The target is a BlaI/MecI/CopY family transcriptional regulator from Actinomycetota: MAKKPVLEMKIMDILWDAGTGLTPGEVRDRMGVEHQVAYTTVMTVMVRLLKKGRLARTRRGRAYSYEPTENRAEYVARRMEELLHAAGDRSTALARFLENLSASERHDVRRALDEQ

The starting design is a 68-residue minibinder: SSSSSSSSSSEARILREALSIFADRLVAKARRLLAAGDEDDEKEIRELLSMARAIRSFLARWRRSAQQ

Computed backbone of the complex, before any changes:
Amino acid sequence: MAKKPVLEMKIMDILWDAGTGLTPGEVRDRMGVEHQVAYTTVMTVMVRLLKKGRLARTRRGRAYSYEPTENRAEYVARRMEELLHAAGDRSTALARFLENLSASERHDVRRALDEQ
Amino acid sequence: SSSSSSSSSSEARILREALSIFADRLVAKARRLLAAGDEDDEKEIRELLSMARAIRSFLARWRRSAQQ
């Protein structure tokens, strides 16, 4: 069973990393050989993302060029808001999220310093 | 050409930017509710502003820690 969230996130990652609009063919080419996905499947998912408002497209010759409507930070911010709206006590959930994030970030900083 | 030596530095910048955006949106939502003047929104307005303050305080501490 193909996991839709994995493919959607892969496509979004490619588009965010590109920093410019891409056609479905260009997105597919950047997925690499280990993730051989049919062109029509890539197209279908990108059209779905367009209908959700997560992509915008412009005509580029005979094909459409797609780009994200949100940058990566904006997307993450929206996901944070959605998750906290699902919590019963948003203030407590936020505090715990920030505590966990701080611990993760301190771990990354300590590792970088140890590599000196 | 140059190469990035750390993806965690890029991820941290993205996360700090995302938190800043989230705090701004919480304040913007609180301002819209306040302008609407619905008394039923007072608790929501306070909660939104409290969350935004917590995020901004966290970001201030994070930036100081990262610069040391």

The site is mostly helical. Binder helix 1 lies along target A73, V76, A77 and M80, while helix 2 runs from target R90 past L94, L98 and L101 to E105. Below, residues numbered 70 or higher belong to the target, and all others to the binder.

Every structure and binding effect described here is computed, not measured. Each design is built from and compared with the reference, the best design so far.

## Design 1

What happens with S4L in the binder's opening loop and R61A in helix 2?

Prediction: The pair is computed to be neutral, so the starting design remains the reference. Neither position holds a steady contact with the target before or after, although binder W62 gains one with target L101.

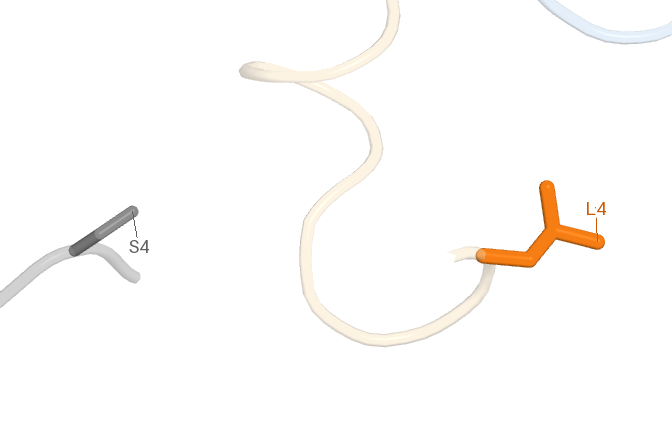
S4L, with the old binder overlaid on the new pose and no target residue near enough to draw; close-ups show old side chains gray, new ones orange and target residues blue. Only one of the repeated predictions is pictured each time, with dashes for its possible hydrogen bonds; some don't hold up in repeat predictions, and the text doesn't count them.

## Design 2

How does helix 1 take A12Q and E17R?

Prediction: This combination is computed to be strongly unfavorable. In the reference, A12 grazes target E105 and E17 rests against A73. The new design cannot be placed reliably on the target, so its contacts offer no explanation.

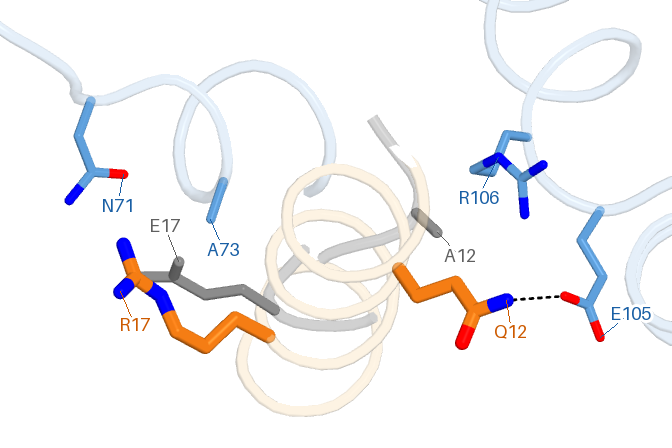
E17R and A12Q, with target N71, A73, E105 and R106.

## Design 3

What do R61A and W62Y do in helix 2?

Prediction: They are computed to make little difference and are not kept. Position 61 still has no steady partner, Y62 lies against target E105 as W62 does, and binder A18 picks up M80. Either aromatic ring seems adequate here.

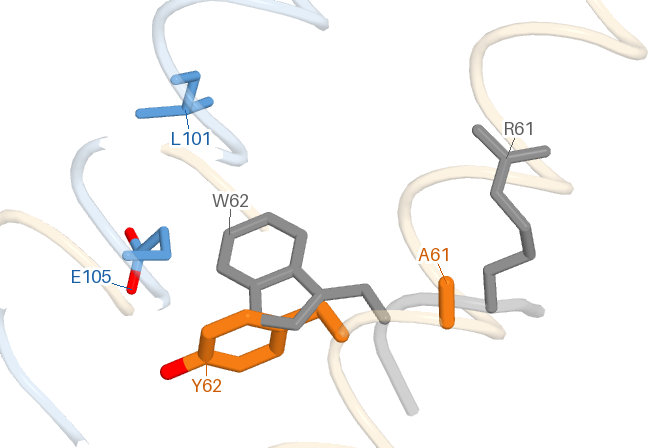
W62Y and R61A, with target L101 and E105.

## Design 4

What if the loop replacement S4L accompanies I14T in helix 1?

Prediction: The result is computed to be unfavorable. L4 makes no lasting contact, and T14 meets target R72 and A73 just as I14 does. Threonine offers less nonpolar surface, but the unchanged partners leave the cause uncertain.

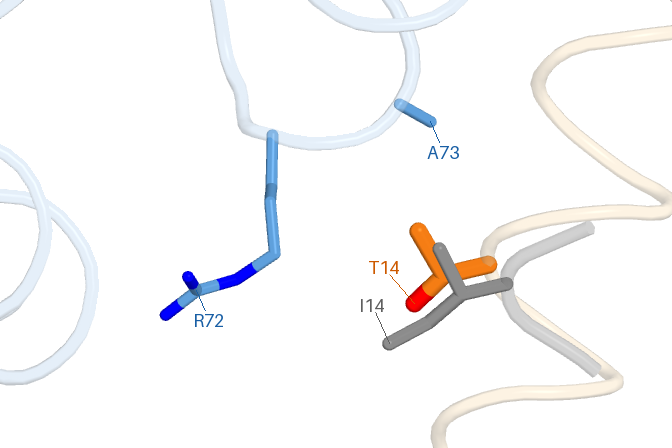
I14T, with target R72 and A73.

## Design 5

How does E17R in helix 1 fare with S57A in helix 2?

Prediction: Together they are computed to be strongly unfavorable. R17 keeps the contact with target A73, and position 57 has no steady contact either way. Suspicion falls on E17R, which design 2 shares. A positive charge near target R72 might be costly, though the contacts do not show this.

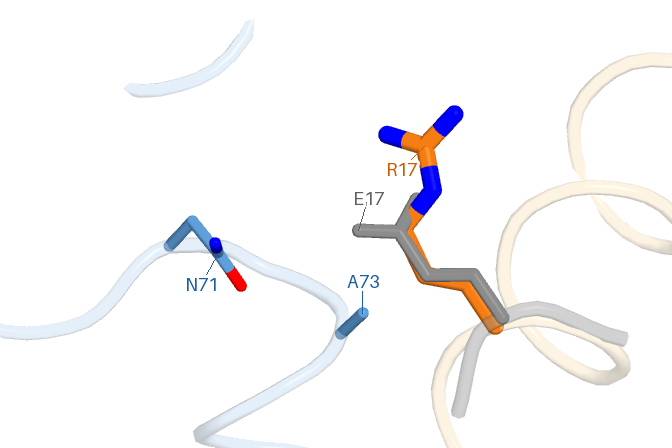
E17R, with target N71 and A73.

## Design 6

What follows from pairing S57A with F22L in helix 1?

Prediction: This pairing is computed to be favorable, and both replacements enter the reference. F22 touches target M80, E81 and L84; L22 keeps M80 and E81, while binder A18 now reaches M80. A57 remains without a steady partner. The smaller leucine may let helix 1 settle more comfortably, but neither replacement is tested alone.

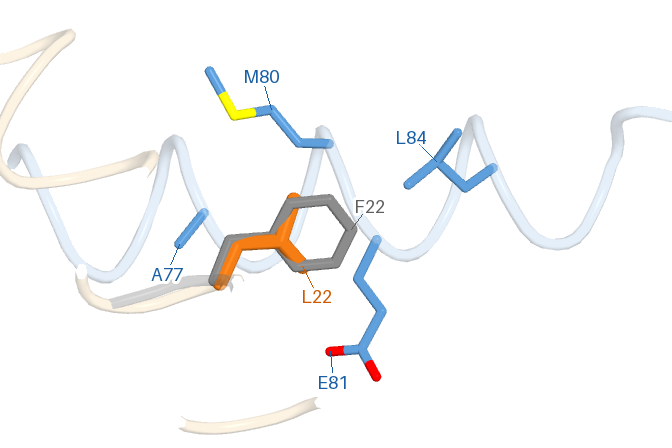
F22L, with target A77, M80, E81 and L84.

## Design 7

What is the effect of R25Y in helix 1 and E47L in helix 2?

Prediction: The effect is computed to be strongly unfavorable. In the reference, R25 skims a largely acidic patch including target E70, E74 and E81, while E47 forms a salt bridge with R90 despite the nearby negative D89. No dependable pose emerges for the new design. Losing complementary charge on both helices is a plausible cause.

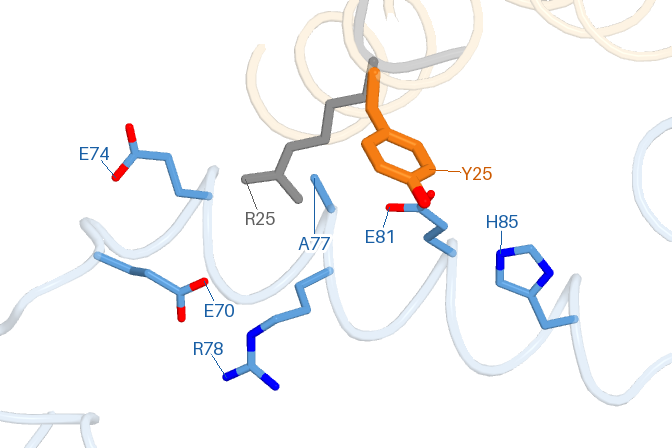
R25Y, overlaid on the earlier design's pose, with target E70, E74, A77, R78, E81 and H85.

## Design 8

How do I14V and L19R affect helix 1?

Prediction: They are computed to be strongly unfavorable. V14 touches target R72 and A73, where I14 in this reference touches R72. L19 sits against M80 and L98, whereas R19 leaves M80, lies along L98 and L101, and hydrogen-bonds to the F97 backbone. The binder shifts, gaining contacts with E81 and L84 while F58 loses S102. A charge amid nonpolar residues may force this rearrangement.

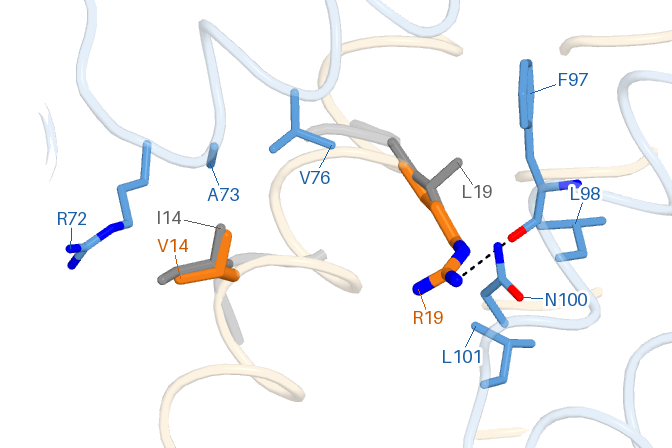
L19R and I14V, with target R72, A73, V76, F97, L98, N100 and L101.

## Design 9

What comes of K29P in helix 1 and F58Q in helix 2?

Prediction: The design is computed to be unfavorable. F58 covers target L98, L101 and S102; Q58 keeps L98 and hydrogen-bonds to S102 but gives up L101. P29 loses the lysine's faint contact with H85. Reduced nonpolar coverage could be responsible, as could proline's tendency to disrupt a helix.

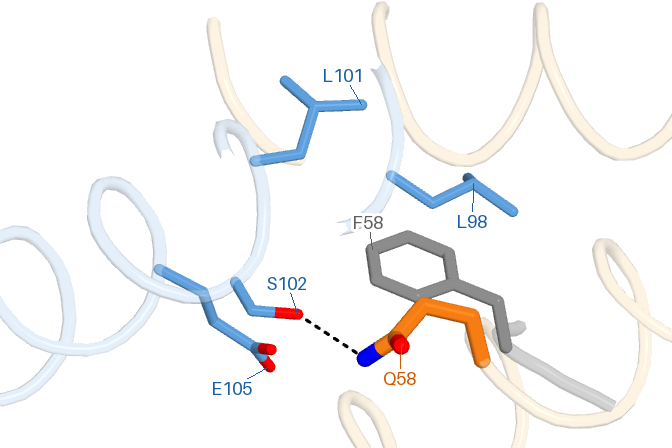
F58Q, with target L98, L101, S102 and E105.

## Design 10

What happens with L26F in helix 1 and A54M in helix 2?

Prediction: These replacements are computed to be favorable, and both join F22L and S57A in the reference. L26 has no steady partner, but F26 reaches target E81 and L84. A54 only brushes L98, whereas M54 lies across L94, A95 and L98. Both larger side chains appear to fill unused space, and their contributions cannot be separated.

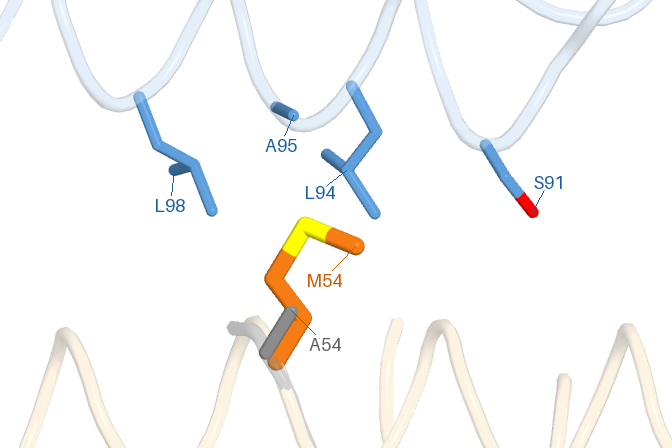
A54M, with target S91, L94, A95 and L98.

## Design 11

How does the binder respond to R25K in helix 1 and M51V in helix 2?

Prediction: The change is computed to be unfavorable. K25 turns the arginine's glancing contacts into a salt bridge with target E81, but binder F26 loses E81 and W62 loses L101. V51 retains S91 and L94 without reaching R90 as M51 does. Valine's shorter reach and poorer fit to a helix may outweigh the new bridge.

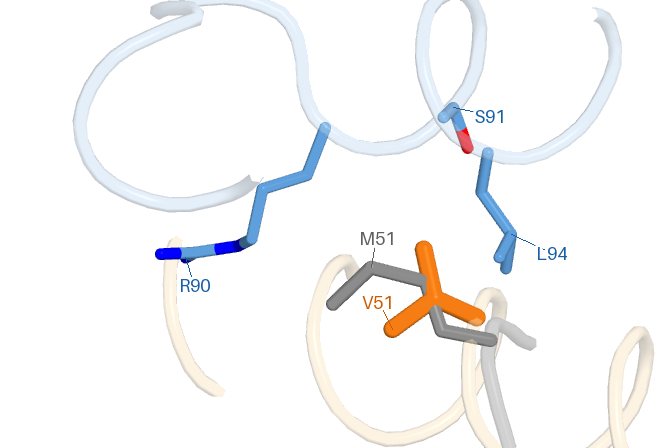
M51V, with target R90, S91 and L94.

## Design 12

What do S2H in the opening loop and I21W in helix 1 bring?

Prediction: Their joint effect is computed to be strongly unfavorable. Position 2 makes no steady contact in either form. I21 rests on target A73, E74 and A77, and W21 loses A77. Binder E17 also loses A73 and W62 loses L101, although R25 bridges to E81. Tryptophan is probably too bulky for this close approach.

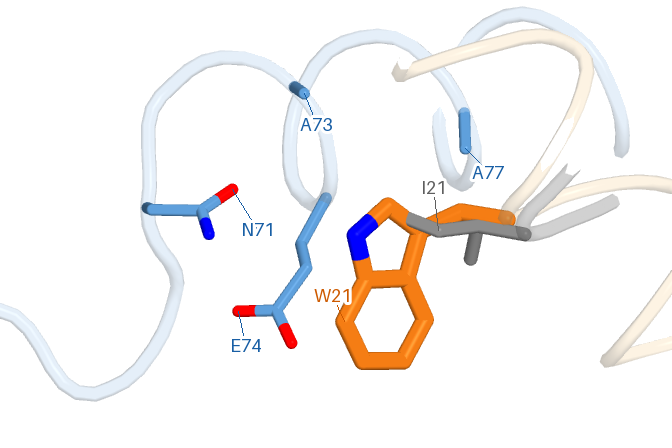
I21W, with target N71, A73, E74 and A77.

## Design 13

What if I14T in helix 1 comes with the loop replacement S6L?

Prediction: The pair is computed to be neutral and is not carried forward. Position 6 has no steady partner, and T14 preserves the contacts with target R72 and A73. Design 4 fares worse with the same threonine, so its effect may depend on the rest of the binder.

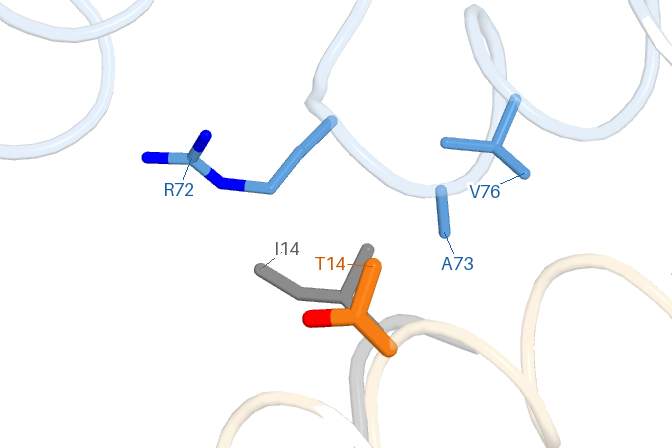
I14T, with target R72, A73 and V76.

## Design 14

How do L19V in helix 1 and E44D in helix 2 fare?

Prediction: Shortening both side chains is computed to be unfavorable. V19 keeps target M80 but loses L98. D44 only grazes R90, with which E44 forms a salt bridge. Binder R25 gains a bridge to E81. Each replacement preserves chemical character, which suggests that reach matters at one or both positions.

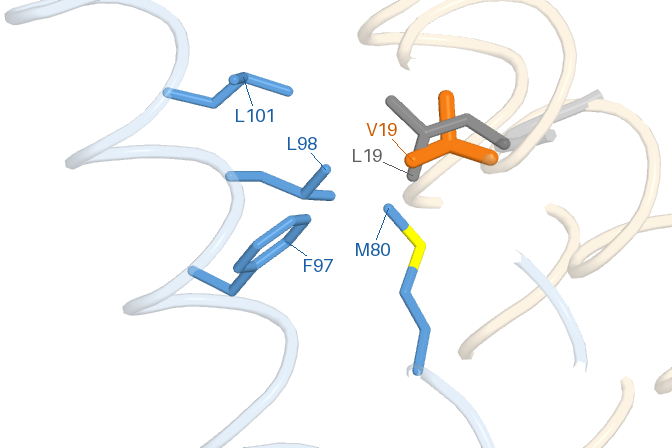
L19V, with target M80, F97, L98 and L101.

## Design 15

What results from L15H and L19F in helix 1?

Prediction: This design is computed to be unfavorable. L15 lies against target L101, whereas H15 merely brushes V76. F19 keeps the leucine's M80 and L98 and adds F97 and L101. The more polar histidine may cost more than the ring gains, or the ring itself may crowd the interface.

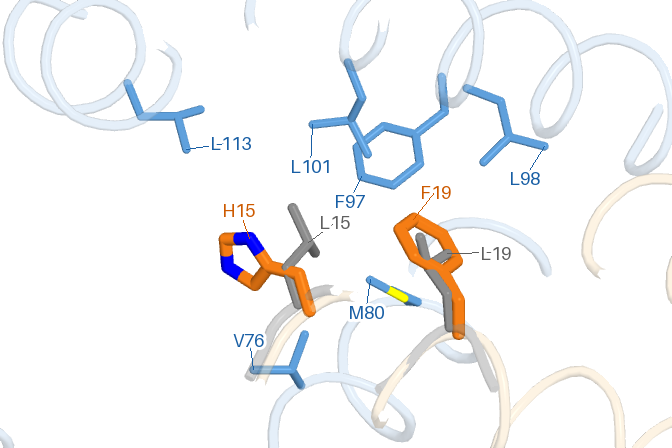
L19F and L15H, with target V76, M80, F97, L98, L101 and L113.

## Design 16

How does helix 1 respond to I21V and R25A?

Prediction: The two are computed to be unfavorable. V21 holds target A77 but loses A73 and E74, and A25 gives up the arginine's light contacts around E74 and E81. Binder E17 also leaves A73. The smaller side chains probably leave this stretch too thinly covered.

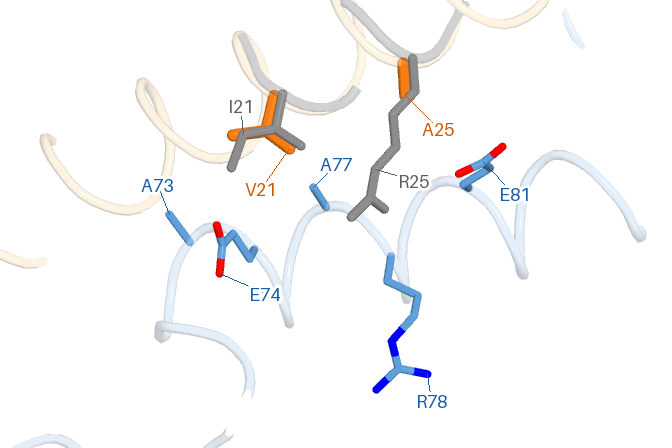
I21V and R25A, with target A73, E74, A77, R78 and E81.

## Design 17

What is the effect of I14R and A18L in helix 1?

Prediction: The outcome is computed to be strongly unfavorable. R14 loses the isoleucine's contacts with target R72 and A73. L18 retains V76, A77 and M80 but loses A73, and binder L19 and L22 both come off M80, even as R25 gains contacts. Leucine may wedge the helices apart, and R72 may repel the new arginine.

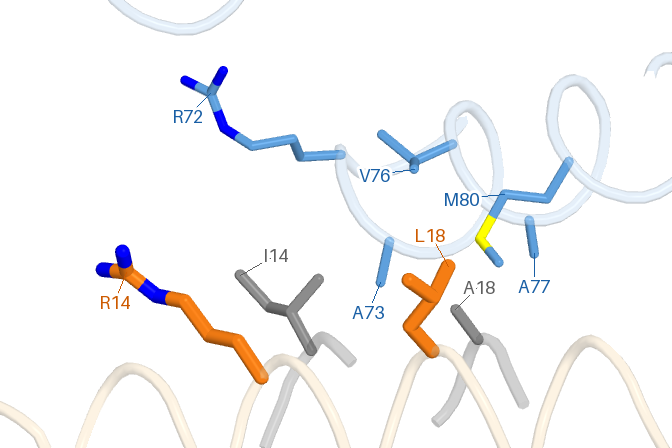
A18L and I14R, with target R72, A73, V76, A77 and M80.

## Design 18

What follows from A18F in helix 1 and F58W in helix 2?

Prediction: Together they are computed to be strongly unfavorable. F18 adds target F97 to the alanine's partners. W58 still covers L98 and L101 and hydrogen-bonds to S102 and the L98 backbone. Binder E17 and R25 gain contacts, but I14 loses R72, L19 loses M80 and W62 loses L101. The larger rings seem to gain their contacts at their neighbors' expense.

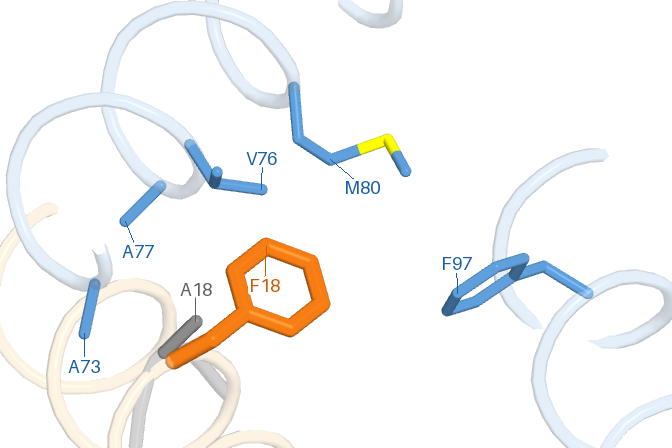
A18F, with target A73, V76, A77, M80 and F97.

## What the target wants

The best overall is design 10, which carries F22L, L26F, A54M and S57A. It is computed to be strongly favorable relative to the start, with a confidently predicted interface.

Its sequence is: SSSSSSSSSSEARILREALSILADRFVAKARRLLAAGDEDDEKEIRELLSMARMIRAFLARWRRSAQQ

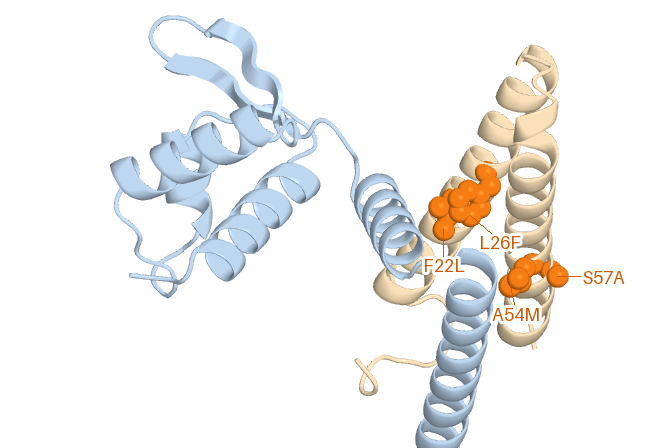
The final complex, with the target pale blue, the binder pale orange and the side chains of F22L, L26F, A54M and S57A as orange spheres.

The predictions favor a nonpolar binder face with closely matched side-chain sizes, although paired replacements make each single preference an inference. On helix 1, they favor a small A18 against target A73, V76, A77 and M80, surrounded by medium aliphatic residues at 15, 19, 21 and 22, with F26 extending to L84. Position 14 suits isoleucine and sometimes tolerates threonine.

On helix 2, they favor long, flexible methionines at 51 and 54 alongside I55 over target L94, phenylalanine at 58 over L98 and L101, and tryptophan or tyrosine at 62. Around this core, they favor keeping E44 and E47 within reach of target R90, E17 beside A73, and R25 near the acidic patch.

The predictions argue against bulky residues at 18 or 21, arginine at 14, 17 or 19, polar residues at 15 or 58, proline within a helix, and shorter side chains at 19, 21, 44 or 51. The opening loop shows no computed benefit from replacement, and an added salt bridge or hydrogen bond does not appear to make up for lost nonpolar packing.